# Minibinder design against a bacterial Uma2 family endonuclease

The target was a bacterial Uma2 family endonuclease, possibly a single domain of the full protein.

Target sequence: MTTSSLEREATLEDLLEFDGRAELINGEIVPMSPTGHTPVSAAAQVTASLVMWARAHGGGYAYGDGGSFLIRTPRQQVLSPDAAWWVGTPDEHAPVIRGAPVFVVEVRSTTDYGPSAERAMQRKRDLWFAAGVQVLWDVDVLRQQTIRVYRADAPESPATVRRGEVADAEPAVPGWRFAVADLFV

The starting design, a 67-residue minibinder: NERSEEEEEEDEEFKEELVELLEEFFEENGLDPEWFKEFARVILQMSAESAEFVFEFAIRNRERLLQ

This is the structural model for those sequences.
């Protein structure tokens, strides 16, 4: 018996043939875990707010949880954030969005707590920032009820924005503001 | 995997119904078709569960869409 299947890194083609939602992270197809009502609702609120912003101000495209972004760090990655703001020219026939968004939103599910989860989330943030993401939100709607805002110019020094406060995605989505309380409607 | 394919088809039909309802909502309220296009694009690419929340957001925020 050989280990050739264990040595073969997965590709975009493998991801596109995968049955279910998944990401391509460092040569591995990583299935996306099911998500509950509260994280899904929260991500959708951010997505909808970005749609409103896109029409009112332009400057980019809003994406929800169905957007998959093909990036290089320099390895090929395909990541699917819970919401995003992307600046570029859409290719309506491409199966994935080429290039990193400028703003990424990741909403914690029930399995995103503890030291192992924190390391995995940090590794994914590192990939996003290496690809050119300017701002990333780590949204904790299940426990802390906060948005932890990471910015590319100080990725190890996130700011915490709490329920009752207003978050932004400067400089990625200039002028856009989001009340943390709106995650909970 | 006949059940999985049936579930995916039902989800796509559901999202298409949401888009049809949203189009009617925009027409009935005199809302800018460019808003409709942007919401429809996002709804069709999202998961069905997430798409429903975005649809509901648009309905609830009619007054903001008039501006």
């Amino acid at each position: 018996m050989t280990t050739s299947s264990l040595e073969r890194e997965a590709t975009l083609e493998d991801l596109l043939e995968f049955d279910g939602r998944a990401e391509l992270i460092n040569g591995e197809i990583v299935p996306m875990s099911p998500t509950g009502h509260t994280p899904v609702s929260a991500a959708a609120q951010v997505t909808a707010s970005l749609v409103m912003w896109a029409r009112a101000h332009g400057g980019g495209y809003a994406y929800g949880d169905g957007g998959s972004f093909l990036i290089r760090t320099p390895r090929q990655q395909v990541l699917s954030p819970d919401a995003a703001w992307w600046v570029g020219t859409p290719d309506e026939h491409a199966p994935v969005i080429r290039g990193a968004p400028v703003f990424v939103v990741e909403v914690r599910s029930t399995t995103d707590y503890g030291p192992s989860a924190e390391r995995a989330m940090q590794r994914k943030r590192d990939l996003w920032f290496a690809a050119g993401v300017q701002v990333l939100w780590d949204v904790d709607v299940l426990r802390q009820q906060t948005i932890r805002v990471y910015r590319a110019d100080a990725p190890e020094s996130p700011a915490t924005v709490r329920r009752g406060e207003v978050a932004d995605a400067e400089p990625a989505v200039p002028g856009w503001r989001f009340a943390v309380a709106d995650l909970f409607v | 995997n006949e059940r999985s394919e049936e579930e995916e088809e039902e989800d796509e039909e559901f999202k298409e119904e949401l888009v049809e309802l949203l189009e009617e909502f925009f027409e009935e309220n005199g809302l800018d078709p460019e808003w409709f296009k942007e919401f429809a694009r996002v709804i069709l690419q999202m998961s069905a569960e997430s798409a429903e929340f975005v649809f509901e957001f648009a309905i609830r925020n009619r007054e903001r869409l008039l501006q």

The site ran along a target helix from H37 to A56, with small or nonpolar side chains at V40, A44, A48, V51 and M52 and a positive charge at R55. It also took in the Y61–Y63 strand, the G64–G67 loop and a loop around D19. The binder faced it mainly with helices 2 and 3.

All structures and binding outcomes were computed, not measured in the lab. Each variant was made from the current lead, initially the starting design, and compared with it. Substitutions always refer to the binder.

## 1. V42D

V42, in binder helix 2, lay against target V51. Bearing V42D, the binder was predicted to bind far less strongly, and valine was kept. The model found no reliable placement for the variant. Aspartate probably brought a charge into a nonpolar contact, where it would lose water without gaining a partner.

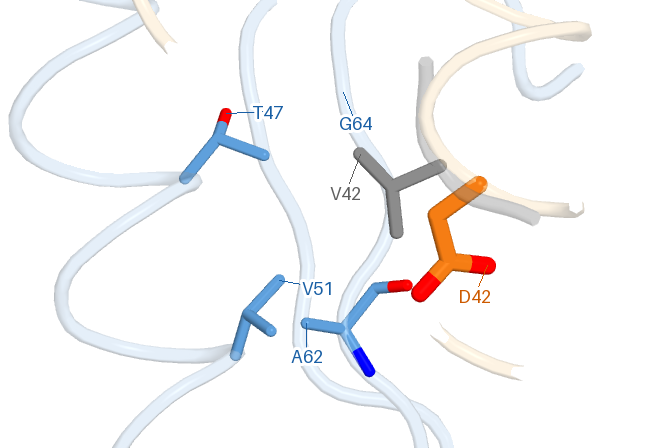
V42D overlaid on the earlier pose near target T47, V51, A62 and G64, with the old side chain gray, the new one orange and target residues blue. Only one of the repeated predictions is pictured each time, with dashes for its possible hydrogen bonds; the text counts only contacts that most of the models share.

## 2. D32K/F39N/Q45R

Binder D32, in a loop, formed a salt bridge with target R55. In helix 2, F39 rested on target V51 and M52, and Q45 grazed target Y63 and G66. In this variant, the predicted hold on the target was far weaker, so the lead stood. No dependable complex emerged. Charge reversal beside R55 and the loss of an aromatic ring were both plausible causes, but their effects could not be separated.

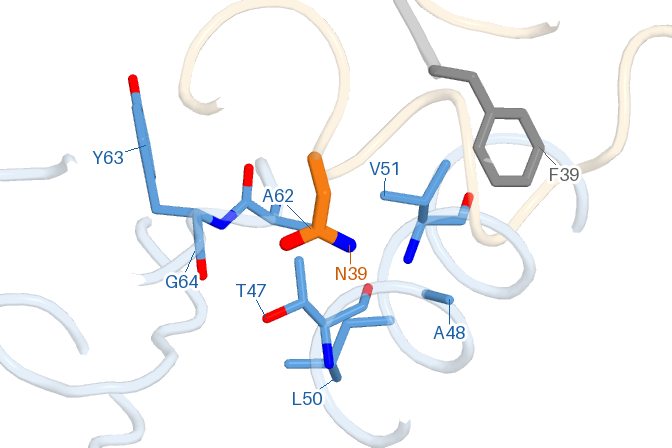
F39N overlaid on the earlier pose, near target A48, V51 and A62.

## 3. F39L

Here the binder's F39, spanning target V51 and M52, was changed alone. The modelled complex was much looser than with the current lead, and the substitution was dropped. Leucine still met V51 but no longer M52, and binder E34 and R64 lost their contacts with target R55 and M52, respectively. Nonpolar character was apparently not enough without the ring's reach.

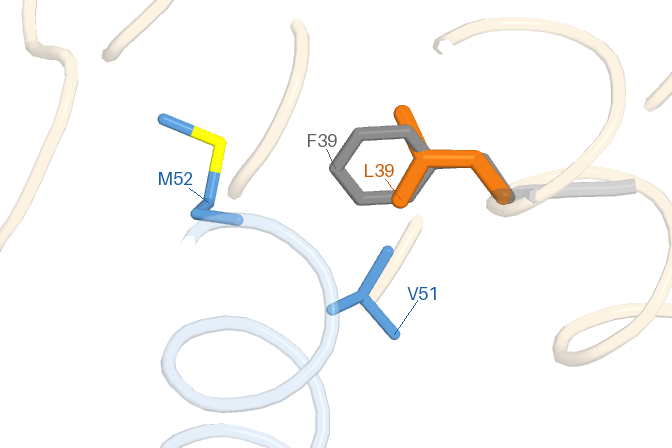
F39L with target V51 and M52.

## 4. Q45M

Binder Q45 only brushed target Y63 and G66. For Q45M, the model expected binding to rise, and the variant became the current lead. Methionine settled against Y63, probably because a flexible nonpolar chain suits an aromatic ring better than a polar amide does. Binder E2 also came near target D19, a like-charge pairing unlikely to explain the gain.

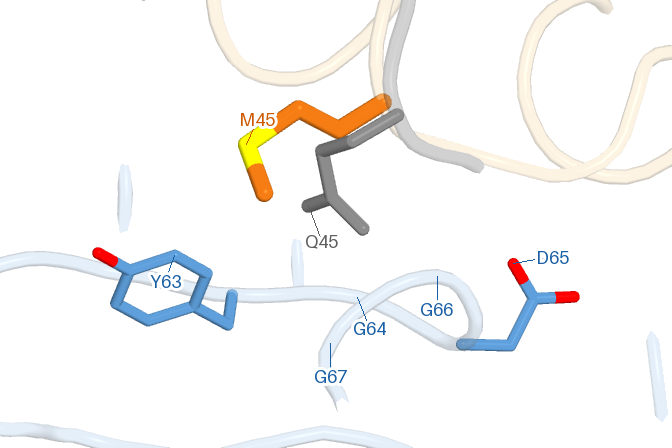
Q45M beside target Y63 and the G64–G67 loop.

## 5. E34Q

E34, in binder helix 2, leaned on target R55. The prediction for E34Q amounted to a neutral change, and the lead was retained. Glutamine made the same contact, suggesting that the negative charge at this position contributed little.

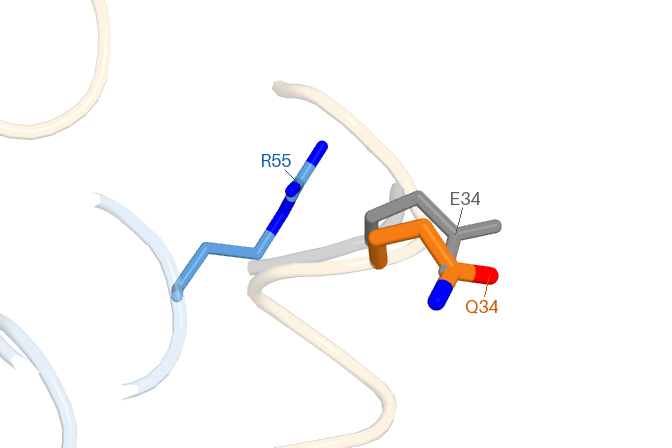
E34Q with target R55.

## 6. F57L

F57, in binder helix 3, covered target A48 and M52. Bearing F57L, the binder was expected to bind less strongly, so phenylalanine stayed. Leucine met target A44, Q45 and A48 but left M52. Binder V54 picked up target T47 and binder N61 reached M52, yet these new contacts apparently did not make up for the broad ring.

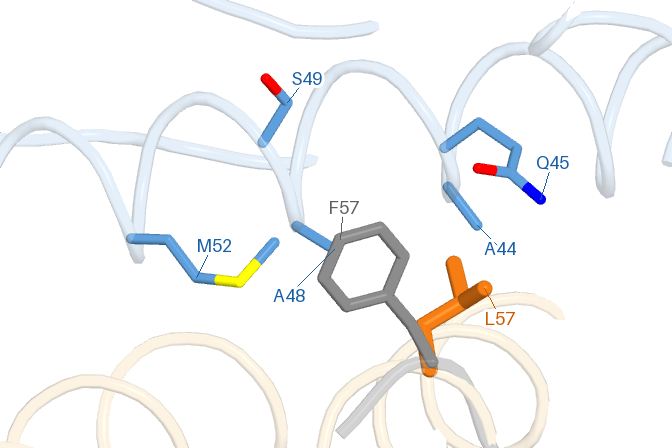
F57L with target A44, Q45, A48 and M52.

## 7. M46F/F53Y/R64E

Binder M46, in the loop after helix 2, nestled against target T47 and G64. In helix 3, F53 lay across target H37, V40, S41 and A44, and R64 touched target M52. In this variant, the computed hold was far weaker, and it was discarded. Its binding mode was uncertain. A rigid ring at 46, an added hydroxyl at 53 or the reversed charge at 64 could each have contributed.

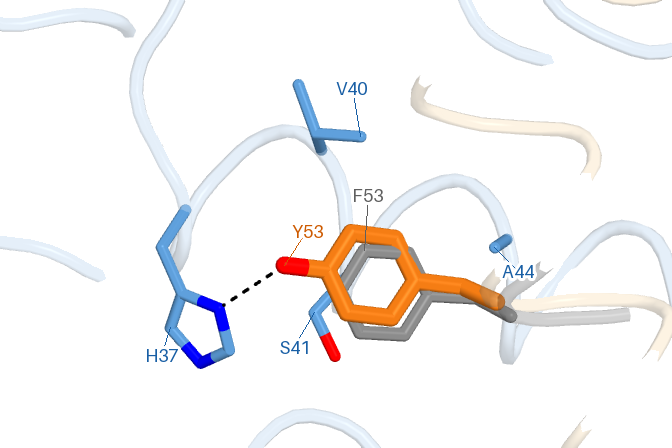
F53Y with target H37, V40, S41 and A44.

## 8. V42P

This variant returned to binder V42 and its contact with target V51. The complex with V42P was predicted to be much looser, leaving the lead in place. Proline only skimmed target T47, V51 and A62, and binder E2 moved away from target D19. Proline lacks the backbone NH that a helix needs, so it may have distorted helix 2 as well as thinning the contact.

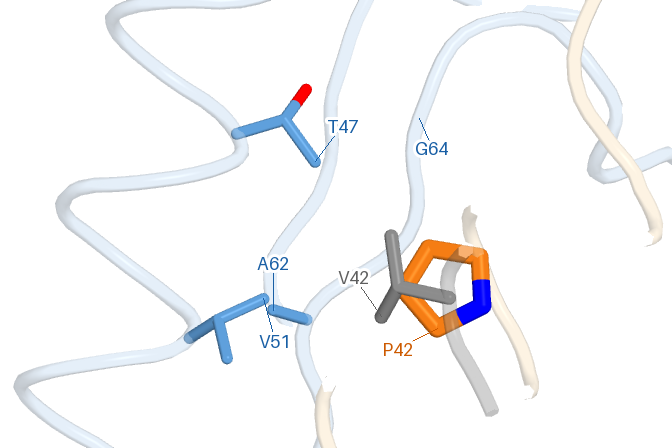
V42P with target T47, V51, A62 and G64.

## 9. R3L

R3, near the binder's N-terminus, made only glancing contact with target D19. For R3L, the model expected binding to hold, and the substitution was not adopted. Leucine found no lasting partner, and binder E49 slipped off target V40. Neither of the old contacts seemed to matter much.

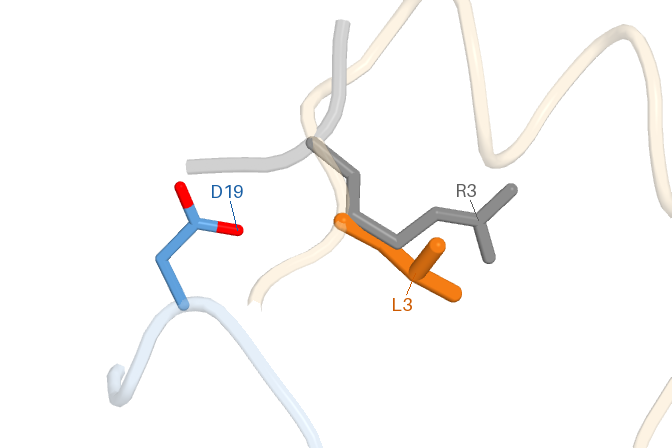
R3L with target D19.

## 10. F39L/R41S/V54A

Binder F39 contacted target V51 and M52, R41 hydrogen-bonded to the backbone of target A62, and V54 sat against target A44. The predicted result was a large setback, and the lead was unchanged. The variant could not be placed with any certainty. All three side chains had shrunk, but F39L had already been very costly in prediction alone, so little could be concluded about the other two.

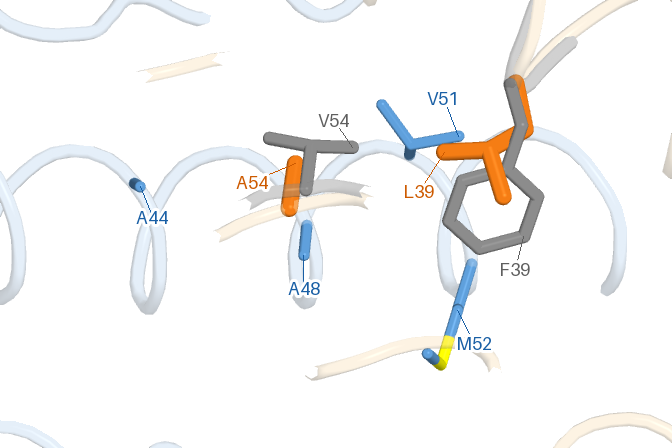
F39L and V54A with target A44, A48, V51 and M52.

## 11. E34G/S50G/L65M

Binder E34 rested on target R55, S50 in helix 3 hydrogen-bonded to target D65, and L65 near the C-terminus touched target M52. Bearing these substitutions, the binder was predicted to bind more strongly, and all three passed into the current lead.

Binder G34 just brushed R55, G50 lightly met target V40, A44 and D65, and M65 kept the M52 contact. Binder E2 was no longer close to target D19. Glycine at 50 may have let helix 3 sit closer, or methionine may have fitted M52 better, but no single substitution could be credited.

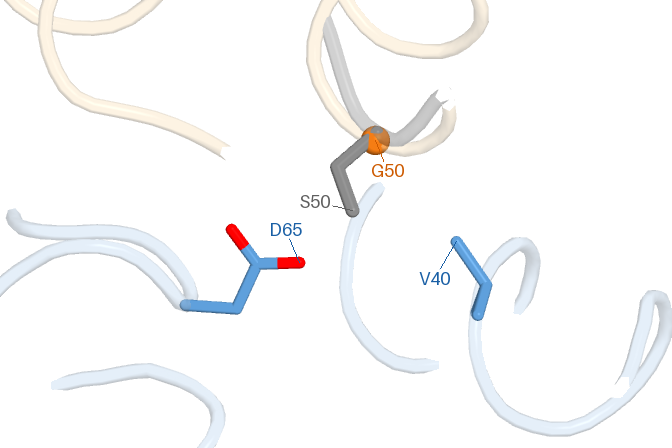
S50G with target V40 and D65.

## 12. G34E

This substitution restored glutamate at binder position 34, where glycine hardly reached target R55. In the G34E variant, the modelled hold was essentially unchanged, so G34 remained. Glutamate regained the R55 contact, and binder E5 approached the like-charged target D19. The previous gain therefore probably came from S50G, L65M or both.

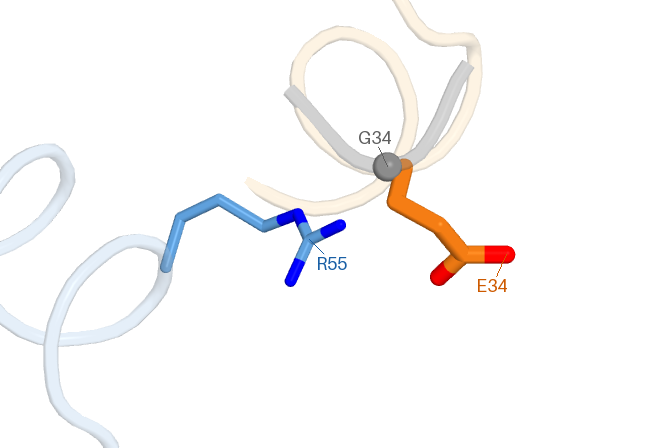
G34E with target R55.

## 13. M46K

Binder M46 was tucked against target T47 and G64. The complex with M46K was computed to be far looser than with the current lead, which stood. No trustworthy pose was obtained. Lysine is long and flexible like methionine, so its charged tip was the likely problem in a spot where it may have been shielded from water.

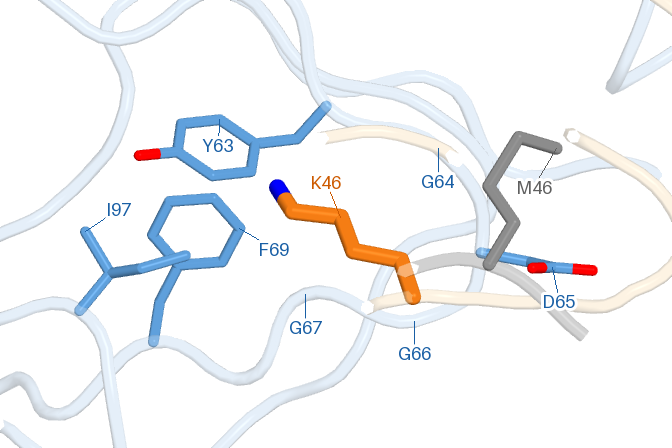
M46K overlaid on the earlier pose, near target Y63, the G64–G67 loop, F69 and I97.

## 14. G34S/M46H/M65Y

Binder G34 grazed target R55, M46 met target T47 and G64, and M65 lay on target M52. For this combination, the model expected binding to fall sharply, and it was set aside. The variant had no well-defined position on the target. M46H was a reasonable suspect, since position 34 had tolerated other residues and every variant replacing M46 had fared badly, but the bulkier Y65 could not be excluded.

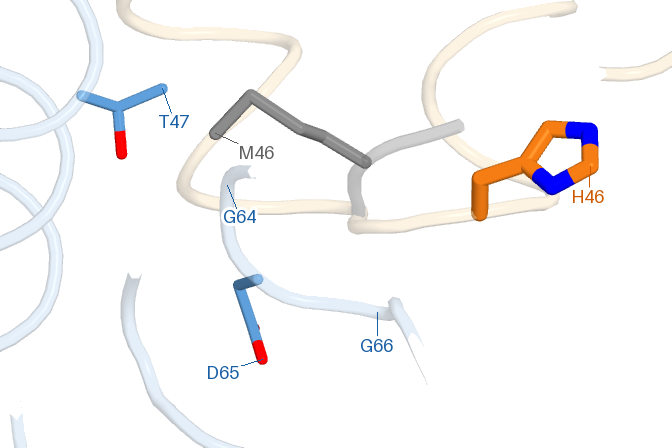
M46H with target T47, G64, D65 and G66.

## 15. E38K

E38, in binder helix 2, lay against target R55. E38K was predicted to be a major setback, so glutamate was kept. The model did not settle on a complex. Lysine probably put a repelling positive charge beside R55, which the uncharged replacements at nearby position 34 had not done.

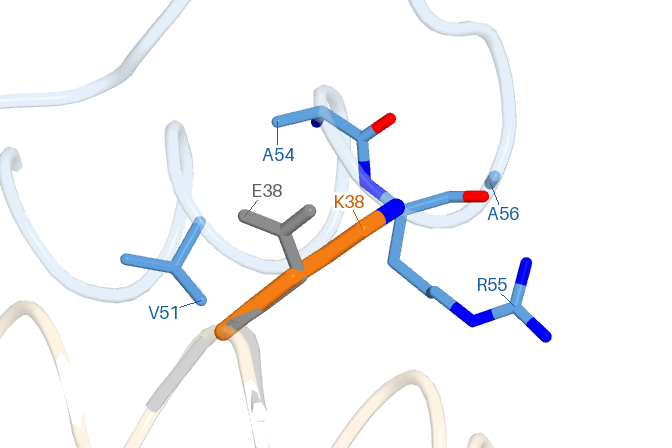
E38K overlaid on the earlier pose, near target V51, A54, R55 and A56.

## 16. W35Y

W35, in binder helix 2, pressed against target M52 and R55. Bearing W35Y, the binder was expected to bind more strongly, and this variant became the current lead. Tyrosine kept both contacts, while binder F39 extended to target A48 and binder R60 gained a hydrogen bond to target Q45. The smaller ring may have let both helices seat more snugly.

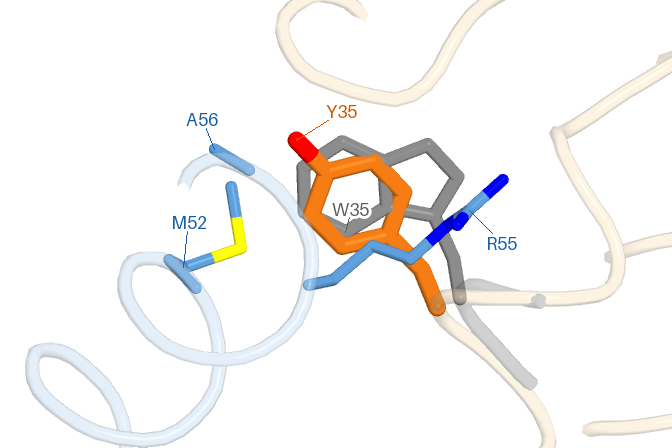
W35Y with target M52, R55 and A56.

## 17. D32E/V42Y/S47R

Binder D32 paired with target R55, and V42 contacted target V51. Binder S47, in the loop before helix 3, hydrogen-bonded to target D65 through both backbone and side chain. In this variant, the predicted hold was far weaker, and none of the substitutions was kept. No credible arrangement was found. D32E preserved the charge, so crowding by Y42 or loss of serine's short-range bond seemed likelier causes, though none was tested alone.

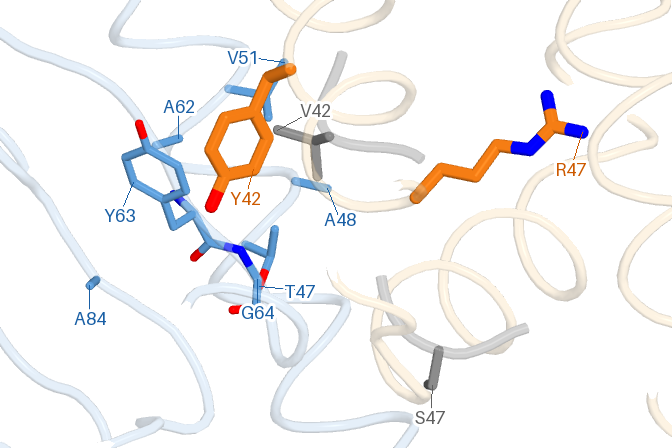
V42Y and S47R overlaid on the earlier pose, near target T47, V51, A62 and G64.

## 18. E49N

E49, at the start of binder helix 3, was only marginally in contact with target V40. The complex with E49N was predicted to be much looser, and the lead stood. The variant's placement was unreliable, and so slight a contact did not explain the result. Asparagine favors helices less than glutamate does, so the effect may have been on the binder's own shape.

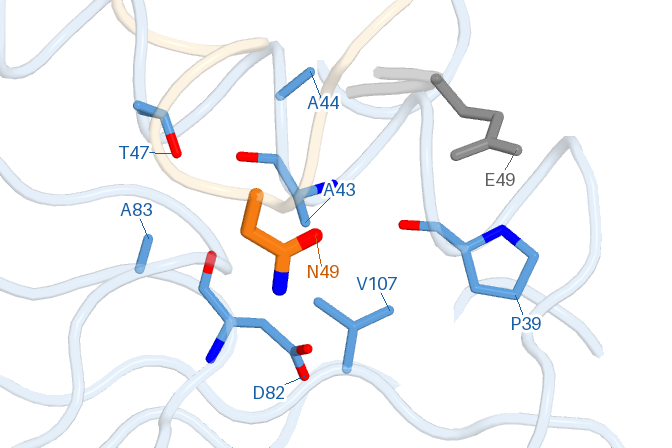
E49N overlaid on the earlier pose, near target P39, A43, A44 and T47.

## The resulting design

The best design came from variant 16 and carried E34G/W35Y/Q45M/S50G/L65M. Its interface was modelled with confidence, and its predicted binding was far better than the starting design's.

Final sequence: NERSEEEEEEDEEFKEELVELLEEFFEENGLDPGYFKEFARVILMMSAEGAEFVFEFAIRNRERMLQ

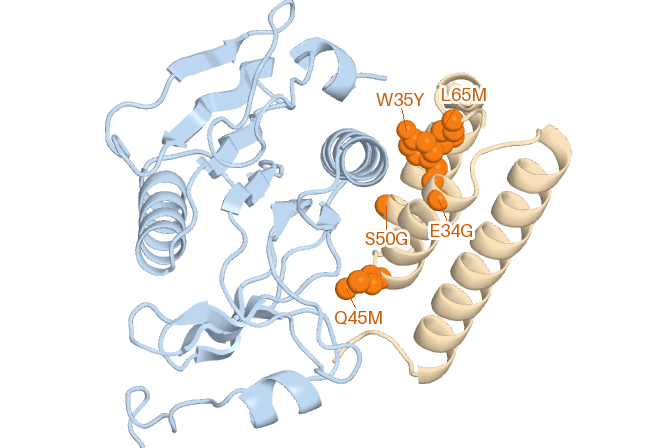
The final complex, with the target pale blue, the binder pale orange and side chains that differ from the start as orange spheres.

## What the predictions favored

The predictions favored nonpolar cover along the target helix. Binder F39 and F57 supplied rings over target A48 and M52, and leucine was a poorer substitute at both. Binder V42 suited target V51 as a compact, helix-compatible residue, and tyrosine was preferred to tryptophan at binder 35. Binder F53 covered target H37 to A44, though it was never varied alone. Beside the target's strand and loop, methionine was favored at binder 45, against Y63, and at binder 46, against T47 and G64.

Polar contacts bordered this core, with binder R41 bonding to the backbone of target A62, S47 to target D65 and R60 to target Q45, although none was tested in isolation. Near target R55, the predictions favored keeping binder E38, and the D32 salt bridge persisted. Binder G50 and M65 were supported only jointly, while positions 3 and 34 tolerated the changes tried.

The changes to avoid, as modelled, were charges at binder 42 or 46, proline at 42, leucine in place of the rings at 39 and 57, lysine at 38 facing target R55, and asparagine at 49.